# Substitutions in a nanobody directed at an anti-sigma factor antagonist

The target was an anti-sigma factor antagonist from Actinomycetes: MNLNVSTHAHHAVVRPEGRLTASGAPRLKQAIKKLIDDGNPRIVVDLAQTEFIDSSGLGALIGGLKAARLAEGDLRLAAASDSVKSVLKLTSLDRVLRDHPTVEAAFGDG

The starting binder was a nanobody (VHH): DVQLVESGGGLVQPGGSLRLSCAASGFTLGDAILGWFRQAPGKEREFIGAIRWSDGSTYYADSEQGRFTISRDNSKNTLYLQMNSLRPEDTAVYYCAKLEVDISEDGVRFDAKYWGQGTLVTVSS

The site was largely helical, with exposed hydrophobic residues bordered by polar ones. Binder R52, S57 and Y59 in CDR2 and F110 in CDR3 surrounded target L90, while binder D62 and E105 formed salt bridges with target R19 and K66, respectively. Numbering is sequential along each chain and follows no antibody scheme.

All structures and binding effects described here, however plausible, were computed rather than measured. Each variant was built from and compared with the reference, meaning the best design up to that point.

## 1. Positions 33 and 58

The first variant combined I to Y at position 33 (CDR1) with T to S at position 58 (CDR2). I33 had grazed target L90, and the T58 backbone had hydrogen-bonded to target S86. The variant showed better predicted binding and became the reference.

Y33 packed against target L90 and hydrogen-bonded to its backbone, while binder R52 lost its bond to that backbone. S58 kept the bond to target S86. Tyrosine's reach and hydroxyl offered a likely explanation, although neither substitution was tested alone.

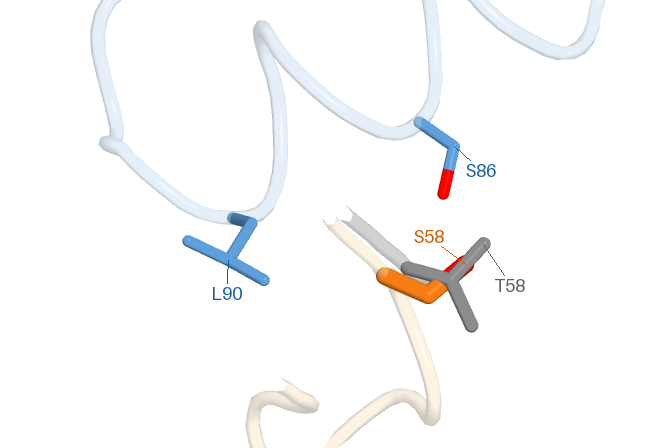
T to S at position 58, with the old side chain in gray, the new one in orange, and target S86 and L90 in blue. Each close-up shows one of several predicted models, with close polar atoms joined by dashes; the description keeps to bonds found in a majority of the models.

## 2. Positions 51 and 57

In CDR2, I to Y at position 51 accompanied S to M at position 57. I51 had only brushed target L90, whereas S57 had nestled against target S86, K89 and L90, hydrogen-bonding to the L90 backbone. In terms of predicted binding, the pair made the binder far inferior to the reference. No reliable pose emerged, but either larger side chain may have crowded the interface.

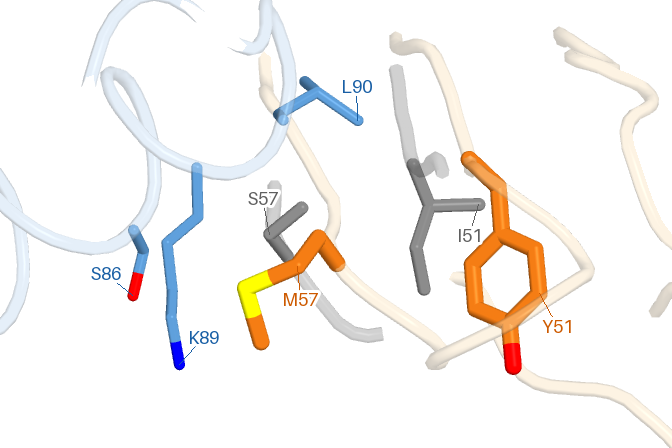
S to M at position 57 and I to Y at position 51, with target S86, K89 and L90.

## 3. Position 57

S to Y at position 57 replaced only the serine lying against target S86, K89 and L90. This variant was predicted to bind far less tightly than the reference. Its placement was uncertain, but the ring probably could not fit where serine had approached the target backbone.

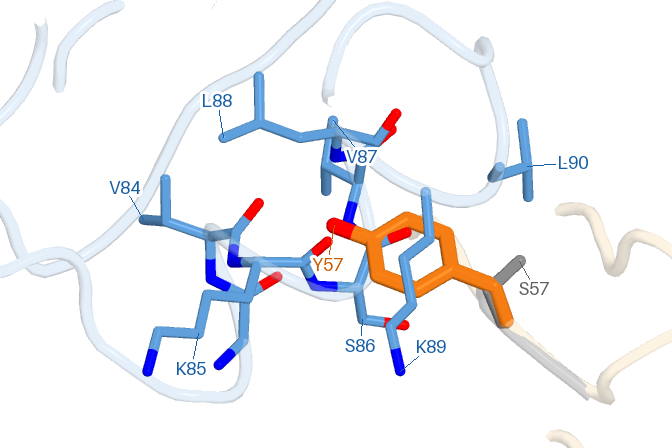
S to Y at position 57, laid onto the earlier pose beside target S83 through L90.

## 4. Positions 52 and 58

R to L at position 52 was paired with S to I at position 58. In the reference, R52 packed against target L90 and hydrogen-bonded to target S92 and the K89 backbone, while the S58 backbone bonded to target S86. The variant showed much poorer predicted binding. Its contacts could not be assigned. Leucine cannot reproduce arginine's side-chain hydrogen bonds, though I58 may also have contributed.

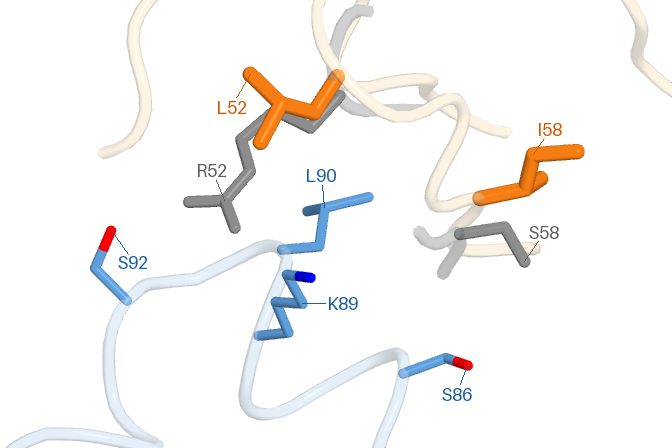
R to L at position 52 and S to I at position 58, with target S86, K89, L90 and S92.

## 5. Positions 52 and 55

R to S at position 52 came with D to I at position 55, also in CDR2. R52 had engaged target K89, L90 and S92, while D55 had scarcely reached K89. The substitutions were expected to leave the binder far inferior to the reference. No dependable complex was obtained. Losing the arginine was again a plausible cause, as was removing an acid near a lysine.

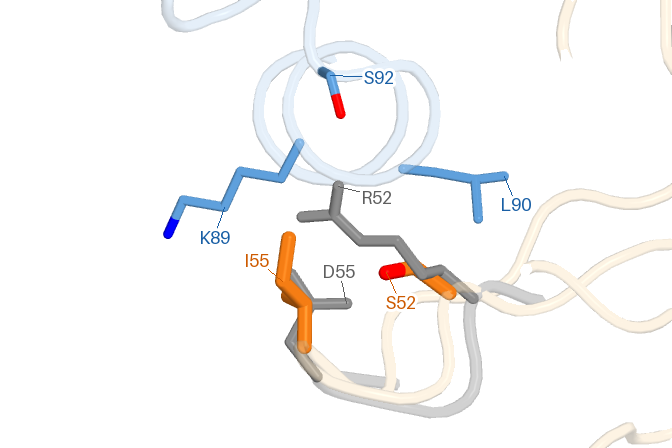
R to S at position 52 and D to I at position 55, with target K89, L90 and S92.

## 6. Positions 105 and 107

CDR3 received E to L at position 105 and G to P at position 107. E105 had rested on target G63 and K66, forming a salt bridge with the latter, and G107 had skimmed target S55 and G59. Modelled binding was far weaker than for the reference. The pose was unresolved, but leucine could not pair with the lysine's charge, and proline may have distorted the loop.

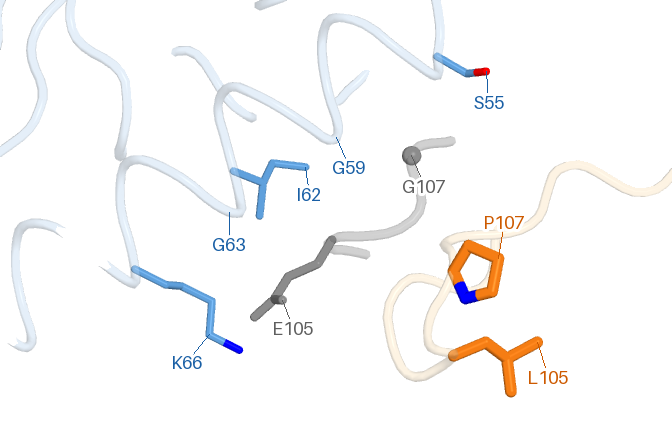
E to L at position 105 and G to P at position 107, laid onto the earlier pose near target S55, G59, G63 and K66.

## 7. Positions 105 and 107

E to D at position 105 and G to D at position 107 altered the same partner of target K66 and the same glycine near target S55 and G59. The variant showed much poorer computed binding. Despite retaining the acid, it could not be placed with confidence. Shorter reach at 105 or the loss of glycine's compactness and flexibility could have been responsible.

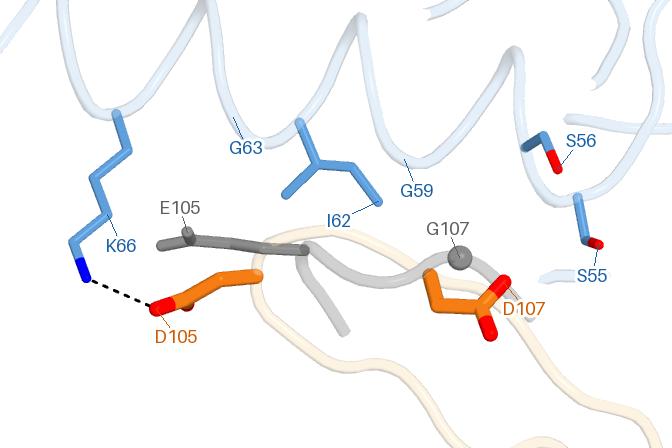
E to D at position 105 and G to D at position 107, with target S55, G59, I62 and K66.

## 8. Positions 59 and 104

Y to H at position 59 was combined with S to V at position 104 (CDR3). Y59 had covered target D54, S55, V87 and L90 and hydrogen-bonded to the S55 backbone, while S104 had lightly touched target G59 and I62. In predicted binding, the pair made the binder far inferior to the reference. No trustworthy pose resulted. Histidine may have been too short to fill tyrosine's place, though an effect of valine could not be excluded.

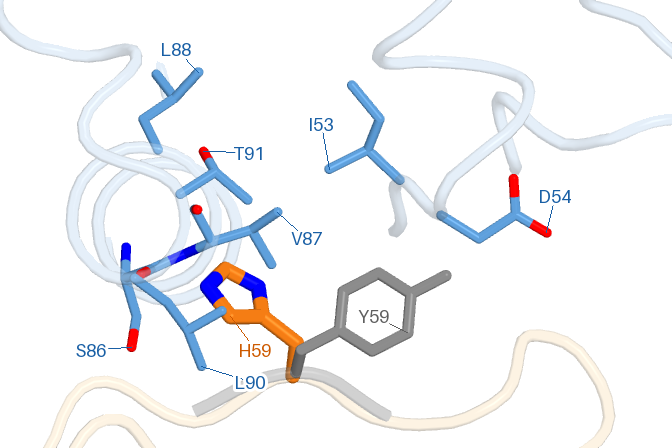
Y to H at position 59, laid onto the earlier pose near target D54, V87 and L90.

## 9. Position 104

S to D at position 104 added a charge at the margin of target G59 and I62. This variant was predicted to bind more tightly than the reference and replaced it.

D104 itself remained peripheral, but binder I103 gained packing against target L58 and I62, and binder E105 lost contact with target G63. The benefit therefore seemed indirect, perhaps arising from a shift in CDR3.

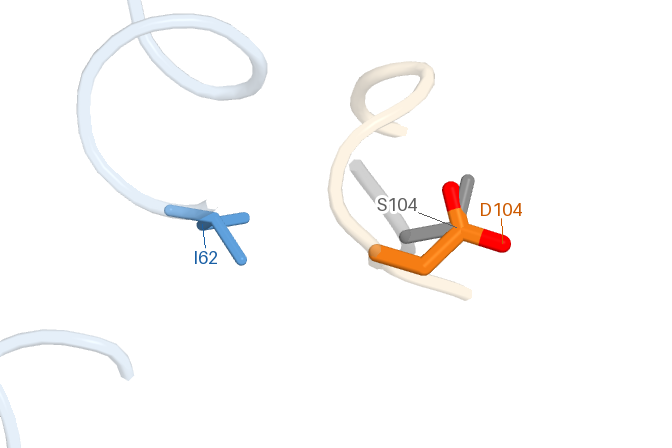
S to D at position 104, beside target I62.

## 10. Positions 57 and 104

S to N at position 57 accompanied D to E at position 104. S57 had fitted against target S86, K89 and L90, and D104 had hardly met target G59 and I62. The variant showed much poorer predicted binding. Its geometry remained uncertain. The result was consistent with little room at 57, although the longer acid might also have mattered.

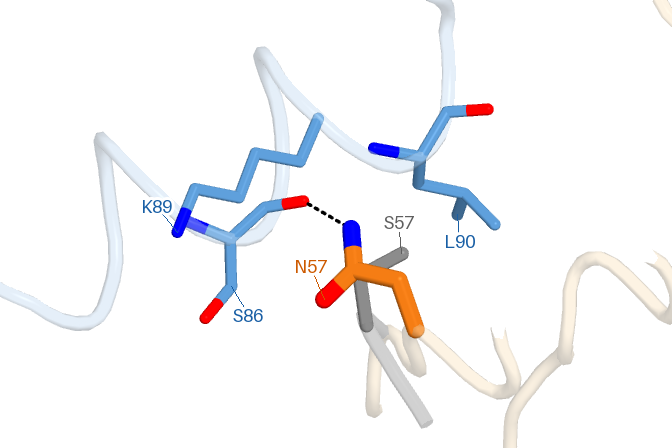
S to N at position 57, with target S86, K89 and L90.

## 11. Position 105

E to D at position 105 shortened a side chain that now lay against target I62 and formed a salt bridge with target K66. The substitution made the binder far inferior to the reference in modelled binding.

D105 kept both contacts and added a backbone hydrogen bond to target K29, and binder D55 gained a salt bridge with target K89. However, binder I103 lost its packing against target L58 and I62, and binder V108 lost a backbone hydrogen bond to target S55. The shorter acid may have pulled this version of CDR3 out of position.

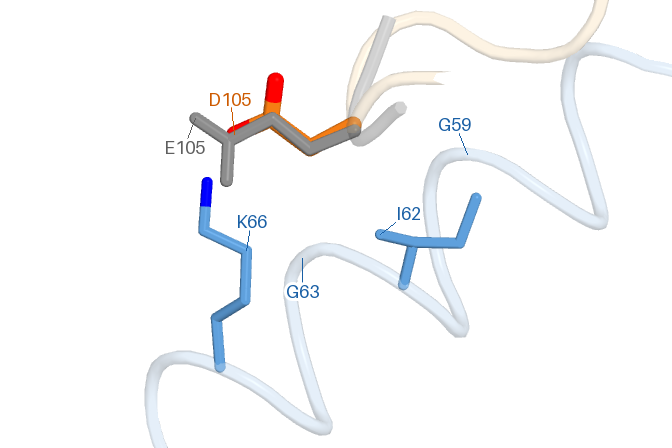
E to D at position 105, with target G59, I62, G63 and K66.

## 12. Positions 103 and 105

I to T at position 103 was combined with E to D at position 105. I103 had contacted target L58, I62, T91 and L93, and E105 target I62 and K66. The variant was predicted to bind more tightly than the reference, and both substitutions were carried forward.

T103 packed only against target L93, while D105 lay against target K66 and kept the salt bridge. Comparison with variant 11 showed that threonine helped when D105 was present. The reduced packing did not explain this, but a smaller residue may have let the loop accommodate the shorter acid.

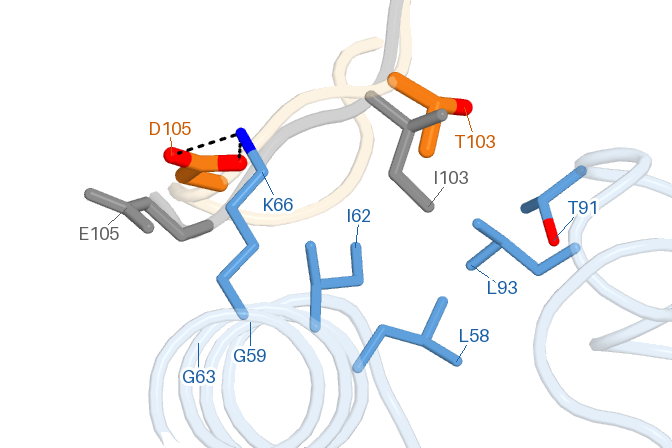
E to D at position 105 and I to T at position 103, with target L58, I62, K66, T91 and L93.

## 13. Positions 59 and 108

Y to F at position 59 came with V to A at position 108 (CDR3). Y59 had packed against target D54, V87 and L90, and V108 against target S55, L58 and T91. Both had hydrogen-bonded to S55. The variant showed much poorer computed binding. No credible pose was found, and either the missing hydroxyl or diminished hydrophobic packing could have accounted for the loss.

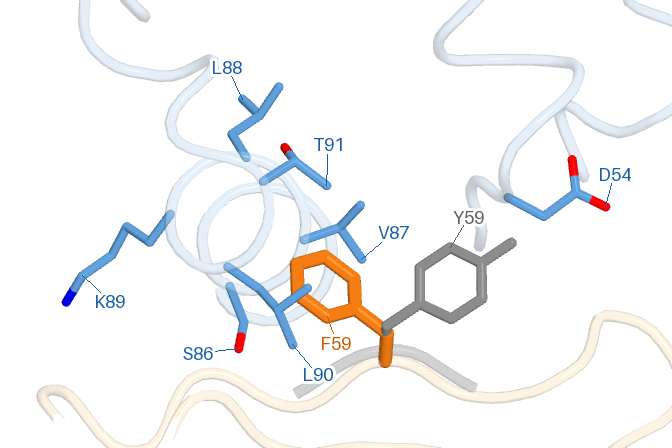
Y to F at position 59, laid onto the earlier pose near target D54, V87 and L90.

## 14. Positions 58 and 103

S to H at position 58 was paired with T to S at position 103. The S58 backbone had bonded to target S86, and T103 had rested on target L93. The pair was predicted to make the binder far inferior to the reference.

H58 added packing and a further hydrogen bond to target S86. S103, however, only grazed target I62, T91 and L93, and binder D105 stopped packing against target K66. A looser CDR3 may have outweighed the new contacts.

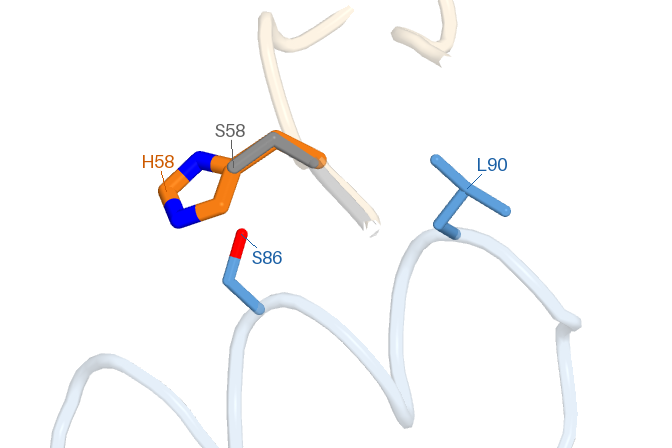
S to H at position 58, with target S86 and L90.

## 15. Positions 51 and 52

I to D at position 51 accompanied R to I at position 52. I51 had made marginal contact with target L90, while R52 had spanned target K89, L90 and S92. The variant was expected to bind far less tightly than the reference. It gave no reliable structure. Arginine's hydrogen bonds were presumably missed, and a charge at 51 may have disturbed the nanobody's own packing.

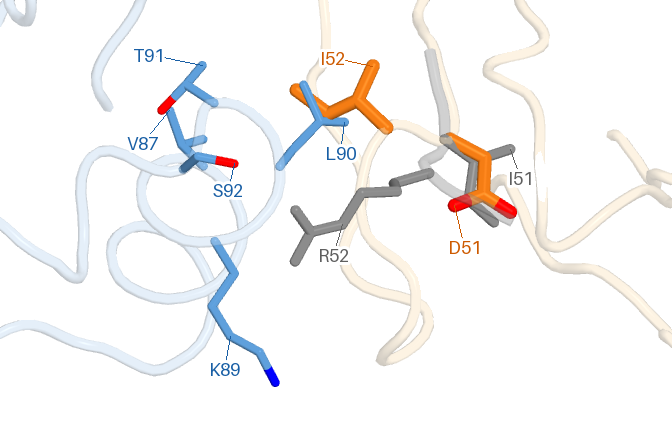
R to I at position 52 and I to D at position 51, laid onto the earlier pose near target K89, L90 and S92.

## 16. Positions 33 and 107

Y to L at position 33 was combined with G to D at position 107. Y33 had packed against target L90 and bonded to its backbone, and G107 had brushed target S55 and G59. The variant showed much poorer predicted binding. Its contacts were indeterminate, but leucine lacked the hydroxyl, and aspartate may have crowded the target helix.

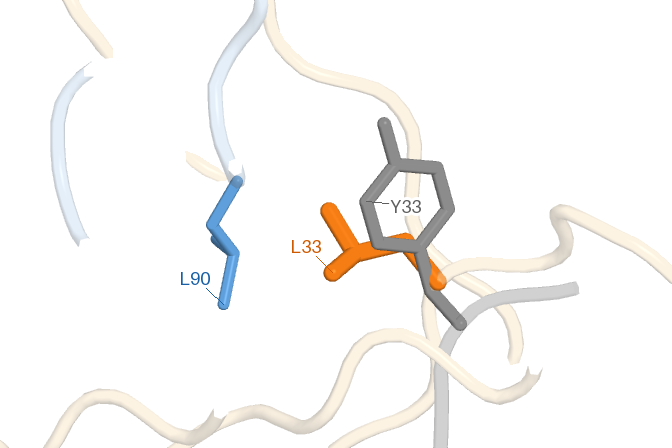
Y to L at position 33, beside target L90.

## The final design and the target's preferences

Variant 12 was the best design overall: DVQLVESGGGLVQPGGSLRLSCAASGFTLGDAYLGWFRQAPGKEREFIGAIRWSDGSSYYADSEQGRFTISRDNSKNTLYLQMNSLRPEDTAVYYCAKLEVDTDDDGVRFDAKYWGQGTLVTVSS

It carried I to Y at position 33, T to S at 58, I to T at 103, S to D at 104 and E to D at 105. Its interface was modelled with confidence, and its predicted binding was far better than that of the starting design.

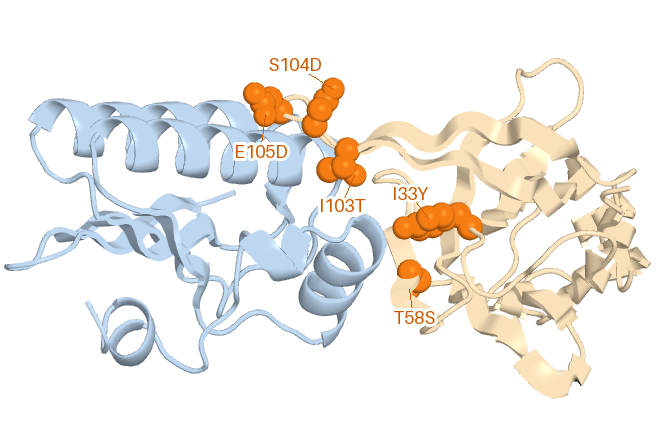
The final complex, with the target in pale blue, the binder in pale orange and side chains differing from the start as orange spheres.

The predictions favored a binder that enclosed target L90 and hydrogen-bonded to the nearby backbone, using tyrosines at 33 and 59, arginine at 52 and a small serine at 57, with F110 adding packing. Binder V108 supplied hydrophobic contact with target L58 and T91, and the backbone at binder position 58 held target S86. Acids at binder positions 62 and 105 paired with target R19 and K66. Binder D62 and F110 were never varied.

In CDR3, the predictions favored aspartate at 104, and aspartate at 105 only alongside threonine at 103. They disfavored bulk at 57 and, on the weaker evidence of paired substitutions, replacement of binder Y33, I51, R52, Y59, G107 or V108. Extra polar contacts did not appear to compensate for a poorly seated CDR3.